The target is a ribbon-helix-helix domain-containing protein from Azospirillum.

Target sequence: MQTLEKATAESTKGANIAMLMSWPMMTARTLPLPDRRARIRLETAVWDGLDAISAIEGRSIRELCGDLDASRSTGASLPSAIRNYVLDYFRKAERMQGL

Starting binder sequence: NIAIVAPFLKIVQLELWFAVRKYLSLKEEKREKYEKAIEKIRKELEKIEKKLEELIKKGKENKEELKKLWKELSKLRRKIDELKKKIEEERKKQ

The predicted pose of the binder on its target:
């Protein structure tokens, strides 16, 4: 009885944390790259971040993603390059604002 | 401005989700050490989200309040980074 109750309680807590933190919503966009149209699936948070970067930098999504595609290493996918760019951008912006 | 703070909140929420994934990869008996830290960060992010929603509803940008939210988000992001590192070190010992 006690061992089963402990296991159930621990499983319930672990499941509750995962349930409370919903799986990130994913969406796909068709990106107009310089040389092709690419259909890319990423977290909505990443897309929203990229849109913000586009507006801040005054550079189109086409230009940003085209540069990322051209500069990515052979082993890195374009979705991964975009995600890392967006995550790193906000890390740098965090430091640059001196807050 | 709201245009950068709102995406930053979503990015920090995504970073916490990555930390939860790492937490779930630990053996069950080792998870307890990190559970309270994860929940505390989650609750703090909820508070920031509500404050940002209120600012959006008012339709006025308050630069001082947005700077405060940015600082709070930056602090939480650093805590999440440290938590992810500690969890990863624990996982490698398994």
């Amino acid at each position: 009885m006690q061992t089963l109750e402990k296991a159930t309680a621990e499983s319930t807590k672990g499941a509750n944390i995962a349930m409370l933190m919903s799986w990130p919503m994913m969406t796909a966009r068709t990106l107009p790259l310089p040389d092709r149209r690419a259909r890319i699936r990423l977290e909505t948070a990443v897309w929203d971040g990229l849109d913000a970067i586009s507006a801040i930098e005054g550079r189109s999504i086409r230009e940003l993603c085209g540069d990322l595609d051209a500069s990515r290493s052979t082993g890195a996918s374009l979705p991964s390059a975009i995600r890392n760019y967006v995550l790193d951008y906000f890390r740098k912006a965090e430091r640059m604002q001196g807050l | 401005n709201i245009a950068i703070v709102a995406p930053f909140l979503k990015i920090v929420q995504l970073e916490l989700w990555f930390a939860v994934r790492k937490y779930l990869s630990l053996k069950e008996e080792k998870r307890e050490k990190y559970e309270k830290a994860i929940e505390k960060i989650r609750k703090e992010l909820e508070k920031i989200e509500k404050k940002l929603e209120e600012l959006i509803k008012k339709g006025k940008e308050n630069k001082e309040e947005l700077k405060k939210l940015w600082k709070e988000l930056s602090k939480l992001r650093r805590k999440i980074d440290e938590l992810k590192k500690k969890i990863e070190e624990e996982r490698k010992k398994q």

All structures and binding outcomes here are computed predictions, not measurements.

## E15R and L16K

Is E15R with L16K a neutral change for binding? No, it is predicted to be highly detrimental. In the starting design, our initial baseline, binder Glu15 forms a salt bridge with target Arg91, and binder Leu16 rests against target Met21. The mutant cannot be placed reliably on the target. Arg15 may repel Arg91, and Lys16 may suit a nonpolar neighbor poorly, but their effects cannot be separated.

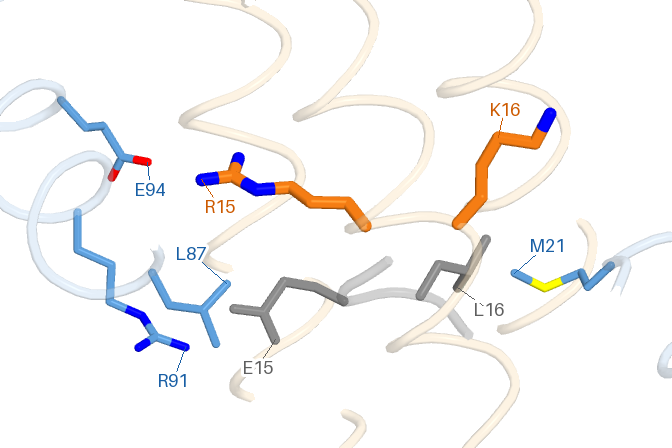
E15R and L16K overlaid on the earlier pose near target Met21 and Arg91, with old side chains gray, new ones orange and target residues blue. Here and below, any dashes link polar atoms that lie close in one sampled model; only those that persist from model to model count as bonds in the text.

## E32K

Is E32K a good idea or a bad one? Neither, really: predicted binding holds steady. Neither residue at this position in the binder's second helix keeps a consistent target contact, which probably explains why reversing the charge matters little. The baseline stays.

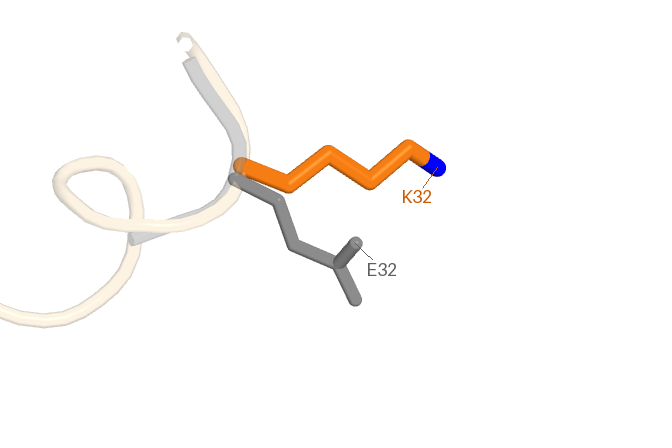
E32K, with the old binder overlaid on the new pose and no target residue close enough to show.

## R77M

Does R77M weaken the binder's hold? No, the modelled hold is about the same. Arg77, in the binder's third helix, lies against target Arg91 despite their shared positive charge. Methionine keeps the contact and removes the charge, but that is evidently not enough, and the mutation is left behind.

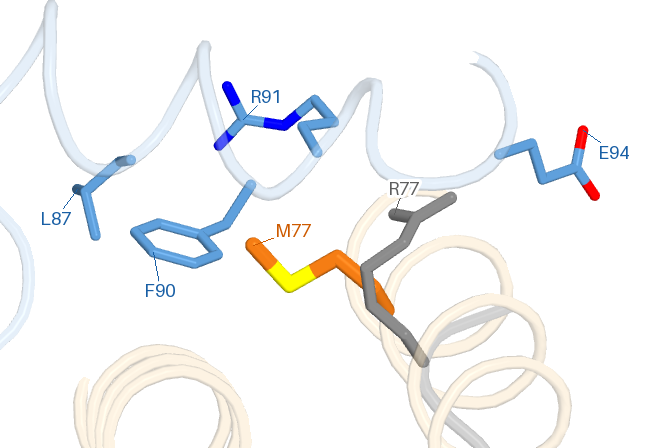
R77M near target Leu87, Phe90, Arg91 and Glu94.

## A3S and R78Y

Are A3S and R78Y likely to reinforce the interaction? No, they are predicted to leave it much as it is. The binder gives up Ala3's faint touch on target Ala52 and Arg78's salt bridge with target Glu94, while its Arg21 meets target Trp23. The lost contacts may be dispensable or compensated. Neither mutation is kept.

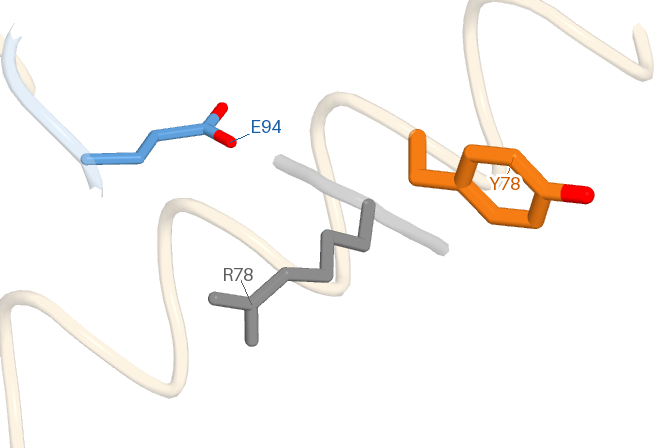
R78Y near target Glu94.

## Y23F and W70H

What is the verdict on Y23F with W70H? Detrimental, by prediction, so the baseline stands. Binder Tyr23 touches target Ile17, whereas phenylalanine finds no steady partner. Binder Trp70 spreads across target Ala93, Glu94, Gln97 and Leu99, but the smaller histidine reaches only Glu94. Either loss could be responsible.

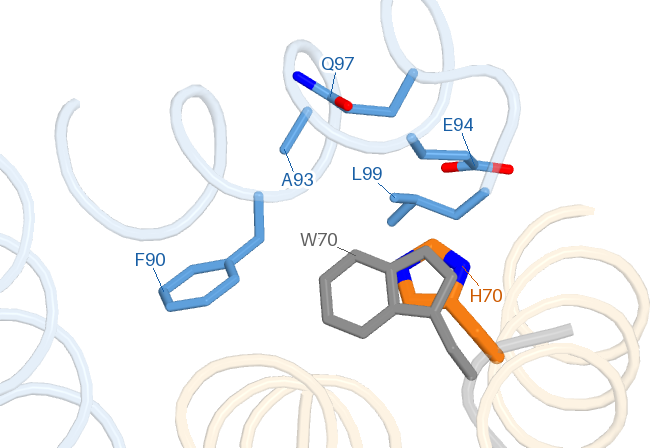
W70H near target Ala93, Glu94, Gln97 and Leu99.

## I11Q

Is I11Q a neutral change? No, predicted binding suffers badly, and the mutation is dropped. Ile11, in the binder's first helix, sits against target Ala45, Leu87 and Phe90. Glutamine keeps Phe90 and hydrogen-bonds to the Ala45 backbone, but loses Leu87, and binder Lys10 slips off Ala45. The hydrogen bond probably cannot repay the cost of putting a polar amide in this greasy patch.

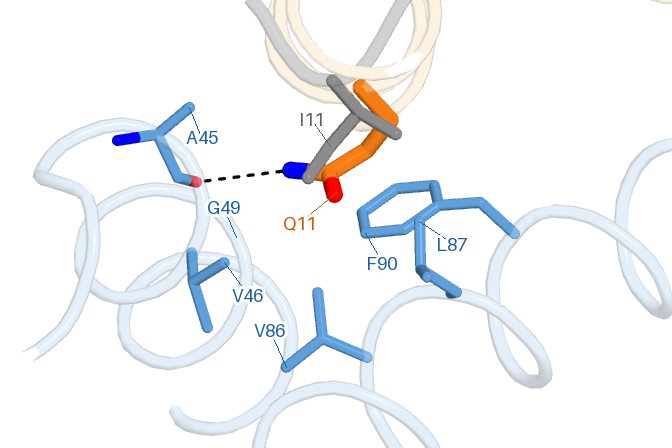
I11Q near target Ala45, Leu87 and Phe90.

## R77K

Is R77K a good idea or a bad one? A bad one: predicted affinity drops, so the baseline keeps Arg77. Lysine lies against target Arg91 just as arginine does, with the same like-charge pairing. The contacts do not explain the difference.

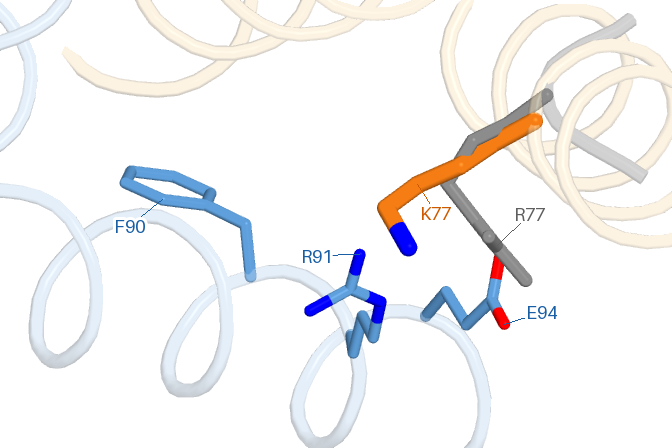
R77K near target Phe90, Arg91 and Glu94.

## F8K

Does F8K weaken the binder's hold? No, the modelled hold becomes firmer, and this mutant becomes the baseline. Phe8, in the binder's first helix, touches only target Phe90. Lysine keeps that contact and also reaches target Glu94, forming a salt bridge. Its hydrocarbon stem and charged tip seem to suit a spot where nonpolar surface borders an acidic residue.

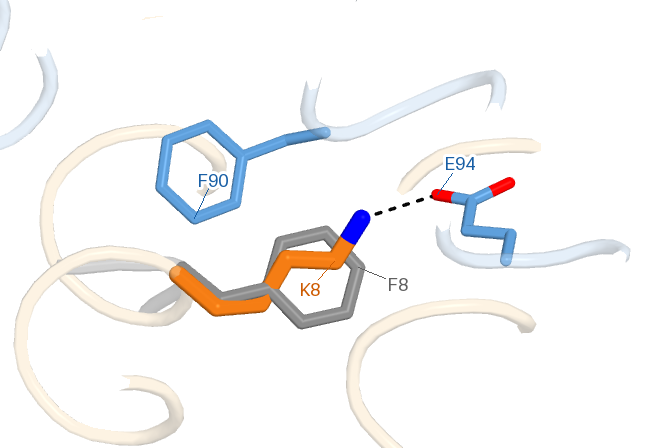
F8K near target Phe90 and Glu94.

## W17F

Is W17F likely to reinforce the interaction? No, it is expected to change little, and the baseline stays. Binder Trp17 lies against target Met21, Trp23 and Pro24. Phenylalanine loses Met21 but keeps the others, suggesting that a smaller aromatic ring covers the surface that matters.

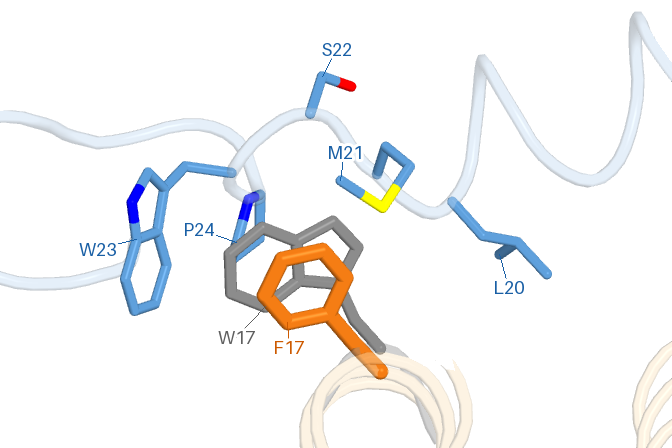
W17F near target Met21, Trp23 and Pro24.

## I11L and R77W

What is the verdict on I11L with R77W? Beneficial, by prediction, and both join Lys8 in the new baseline. In the preceding baseline's model, binder Ile11 touches target Leu87 and Phe90. Leucine, branching farther from the backbone, adds Ala45, Val46 and Val86. Binder Trp77 gives up arginine's salt bridge with target Glu94 and its like-charge pairing with Arg91, and lies across Leu87, Phe90 and Arg91.

Nearby, binder Lys8 trades its Glu94 salt bridge for a hydrogen bond to the target's Ala93 backbone. Fuller coverage of the nonpolar patch plausibly explains the gain, though neither mutation can be credited alone.

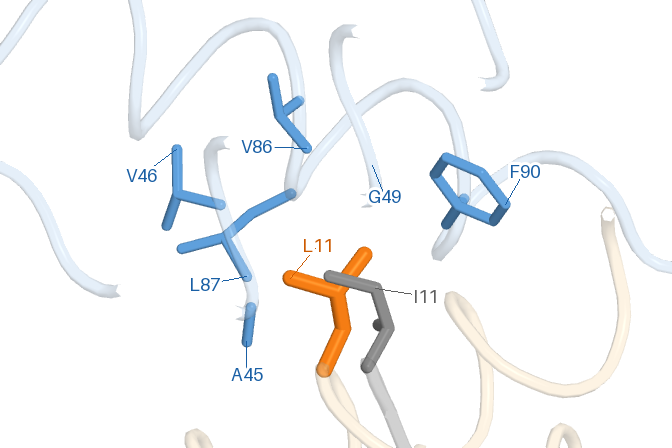
I11L near target Ala45, Val46, Val86, Leu87 and Phe90.

## R42K

Is R42K a neutral change? Yes, it is predicted to be about neutral, and it is not kept. At this position in the binder's second helix, both residues lean on target Leu20, presumably through the hydrocarbon stem they have in common.

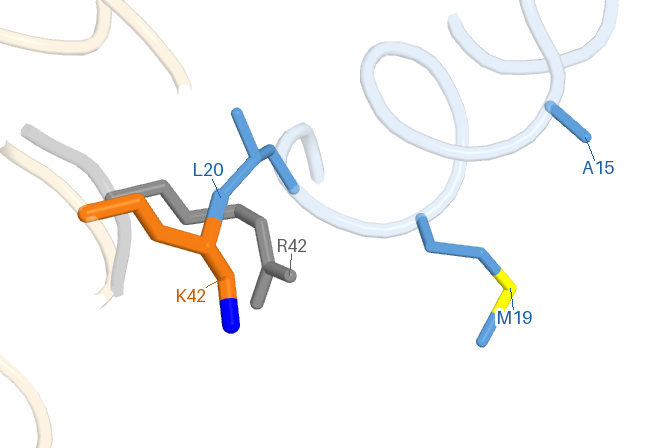
R42K near target Ala15, Met19 and Leu20.

## L14A

Is L14A a good idea or a bad one? A very bad one: predicted affinity falls sharply, so the baseline stands. Binder Leu14 fits against target Pro24 and Glu43, while alanine only grazes Pro24. Binder Glu15 also loses target Leu87 and Arg91, and binder Lys8 loses its hydrogen bond to target Ala93. Leucine may therefore help seat the whole first helix.

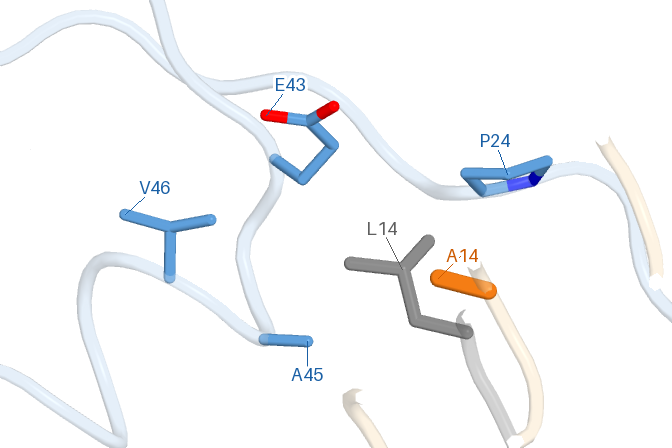
L14A near target Pro24 and Glu43.

## K10R and W17F

Do K10R and W17F weaken the binder's hold? No, the modelled hold is largely unaffected, and neither is adopted. Binder Arg10 preserves lysine's salt bridge with target Asp48 but loses contact with Ala45. Binder Phe17 cannot make the hydrogen bond that Trp17 now offers the target's Ser22 backbone, yet it touches Met21, Ser22, Trp23 and Pro24. Keeping the charge and the aromatic ring appears sufficient.

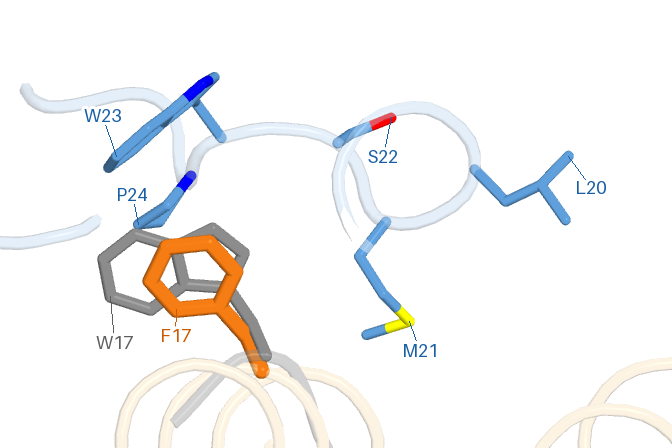
W17F near target Met21, Ser22, Trp23 and Pro24.

## E15F and I38N

Are E15F and I38N likely to reinforce the interaction? No, they are predicted to undermine it, and both are dropped. Binder Glu15 touches target Leu87 and pairs with Arg91, whereas phenylalanine holds no steady contact. Binder position 38 only brushes the target, at Ile17 before and Met19 after. The lost salt bridge is a plausible cause, but I38N may contribute.

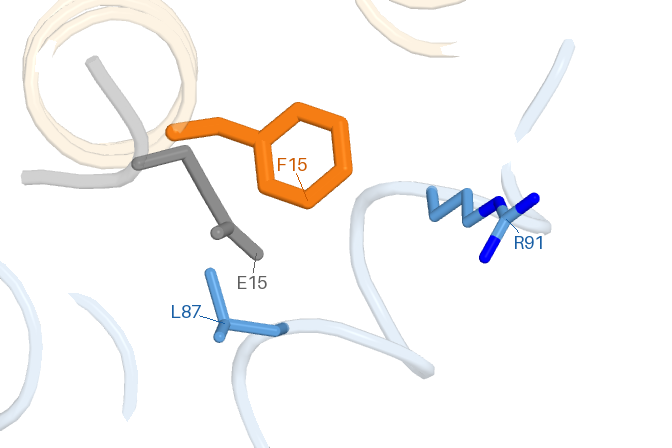
E15F near target Leu87 and Arg91.

## L14I and K63E

What is the verdict on L14I with K63E? Detrimental, by prediction, leaving the baseline in place. Binder Ile14 keeps target Glu43 but loses Pro24, while binder position 63 skims target Met96 with either charge. As with alanine, poorer contact with Pro24 may matter, although K63E could share the blame.

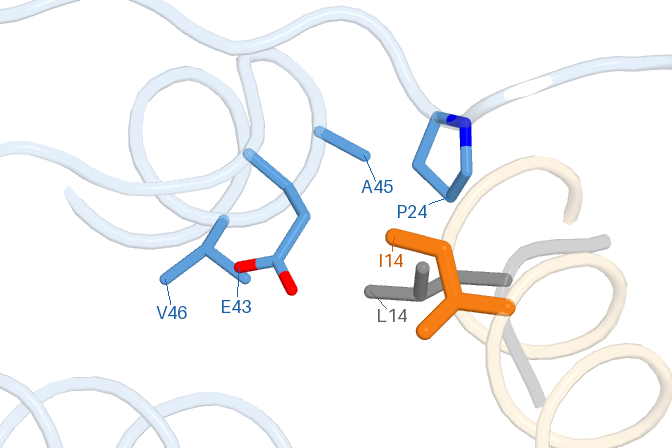
L14I near target Pro24 and Glu43.

## R31Q

Is R31Q a neutral change? Yes, predicted binding is about the same, and the baseline stays. Neither residue at this position in the binder's second helix engages the target consistently, so there is probably little to lose.

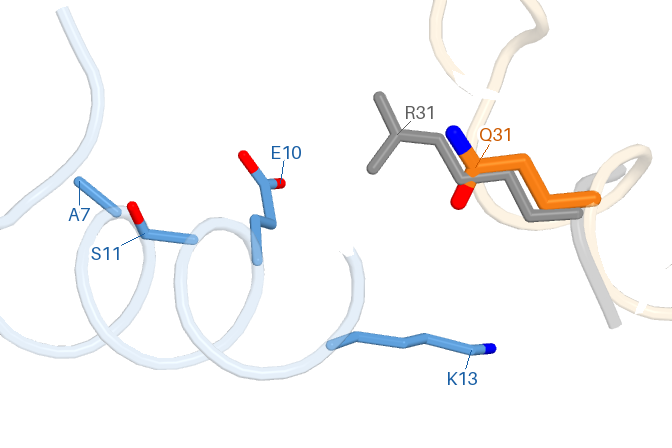
R31Q near target Ala7, Glu10, Ser11 and Lys13.

## What the target favors

Which design comes out best? The one carrying F8K, I11L and R77W, which is predicted to bind far better than the start, with a confidently modelled interface.

Its sequence is: NIAIVAPKLKLVQLELWFAVRKYLSLKEEKREKYEKAIEKIRKELEKIEKKLEELIKKGKENKEELKKLWKELSKLWRKIDELKKKIEEERKKQ

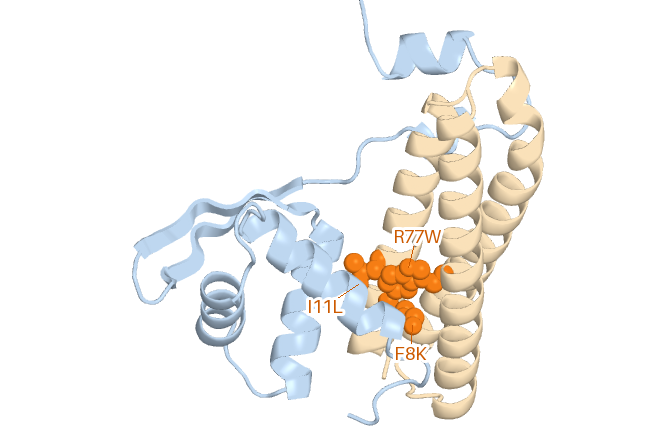
The whole final complex, with the target pale blue, the binder pale orange and the side chains that differ from the start as orange spheres.

What does this target want from a binder? The predictions favor nonpolar coverage of the target patch formed by Ala45, Val46, Val86, Leu87 and Phe90, supplied by binder Leu11 together with Trp77. They also favor leucine at binder position 14, against target Pro24, and an aromatic ring at 17, against target Trp23. The large ring of binder Trp70 looks worth keeping, though it is never changed alone.

Around that core, the predictions favor lysine at binder position 8, beside target Phe90 and Ala93, a positive residue at 10 facing target Asp48, and probably glutamate at 15 facing target Arg91. They disfavor a polar amide at binder position 11, a small side chain at 14 and lysine at 77. The changes tried at binder positions 31, 32 and 42 offer no predicted gain.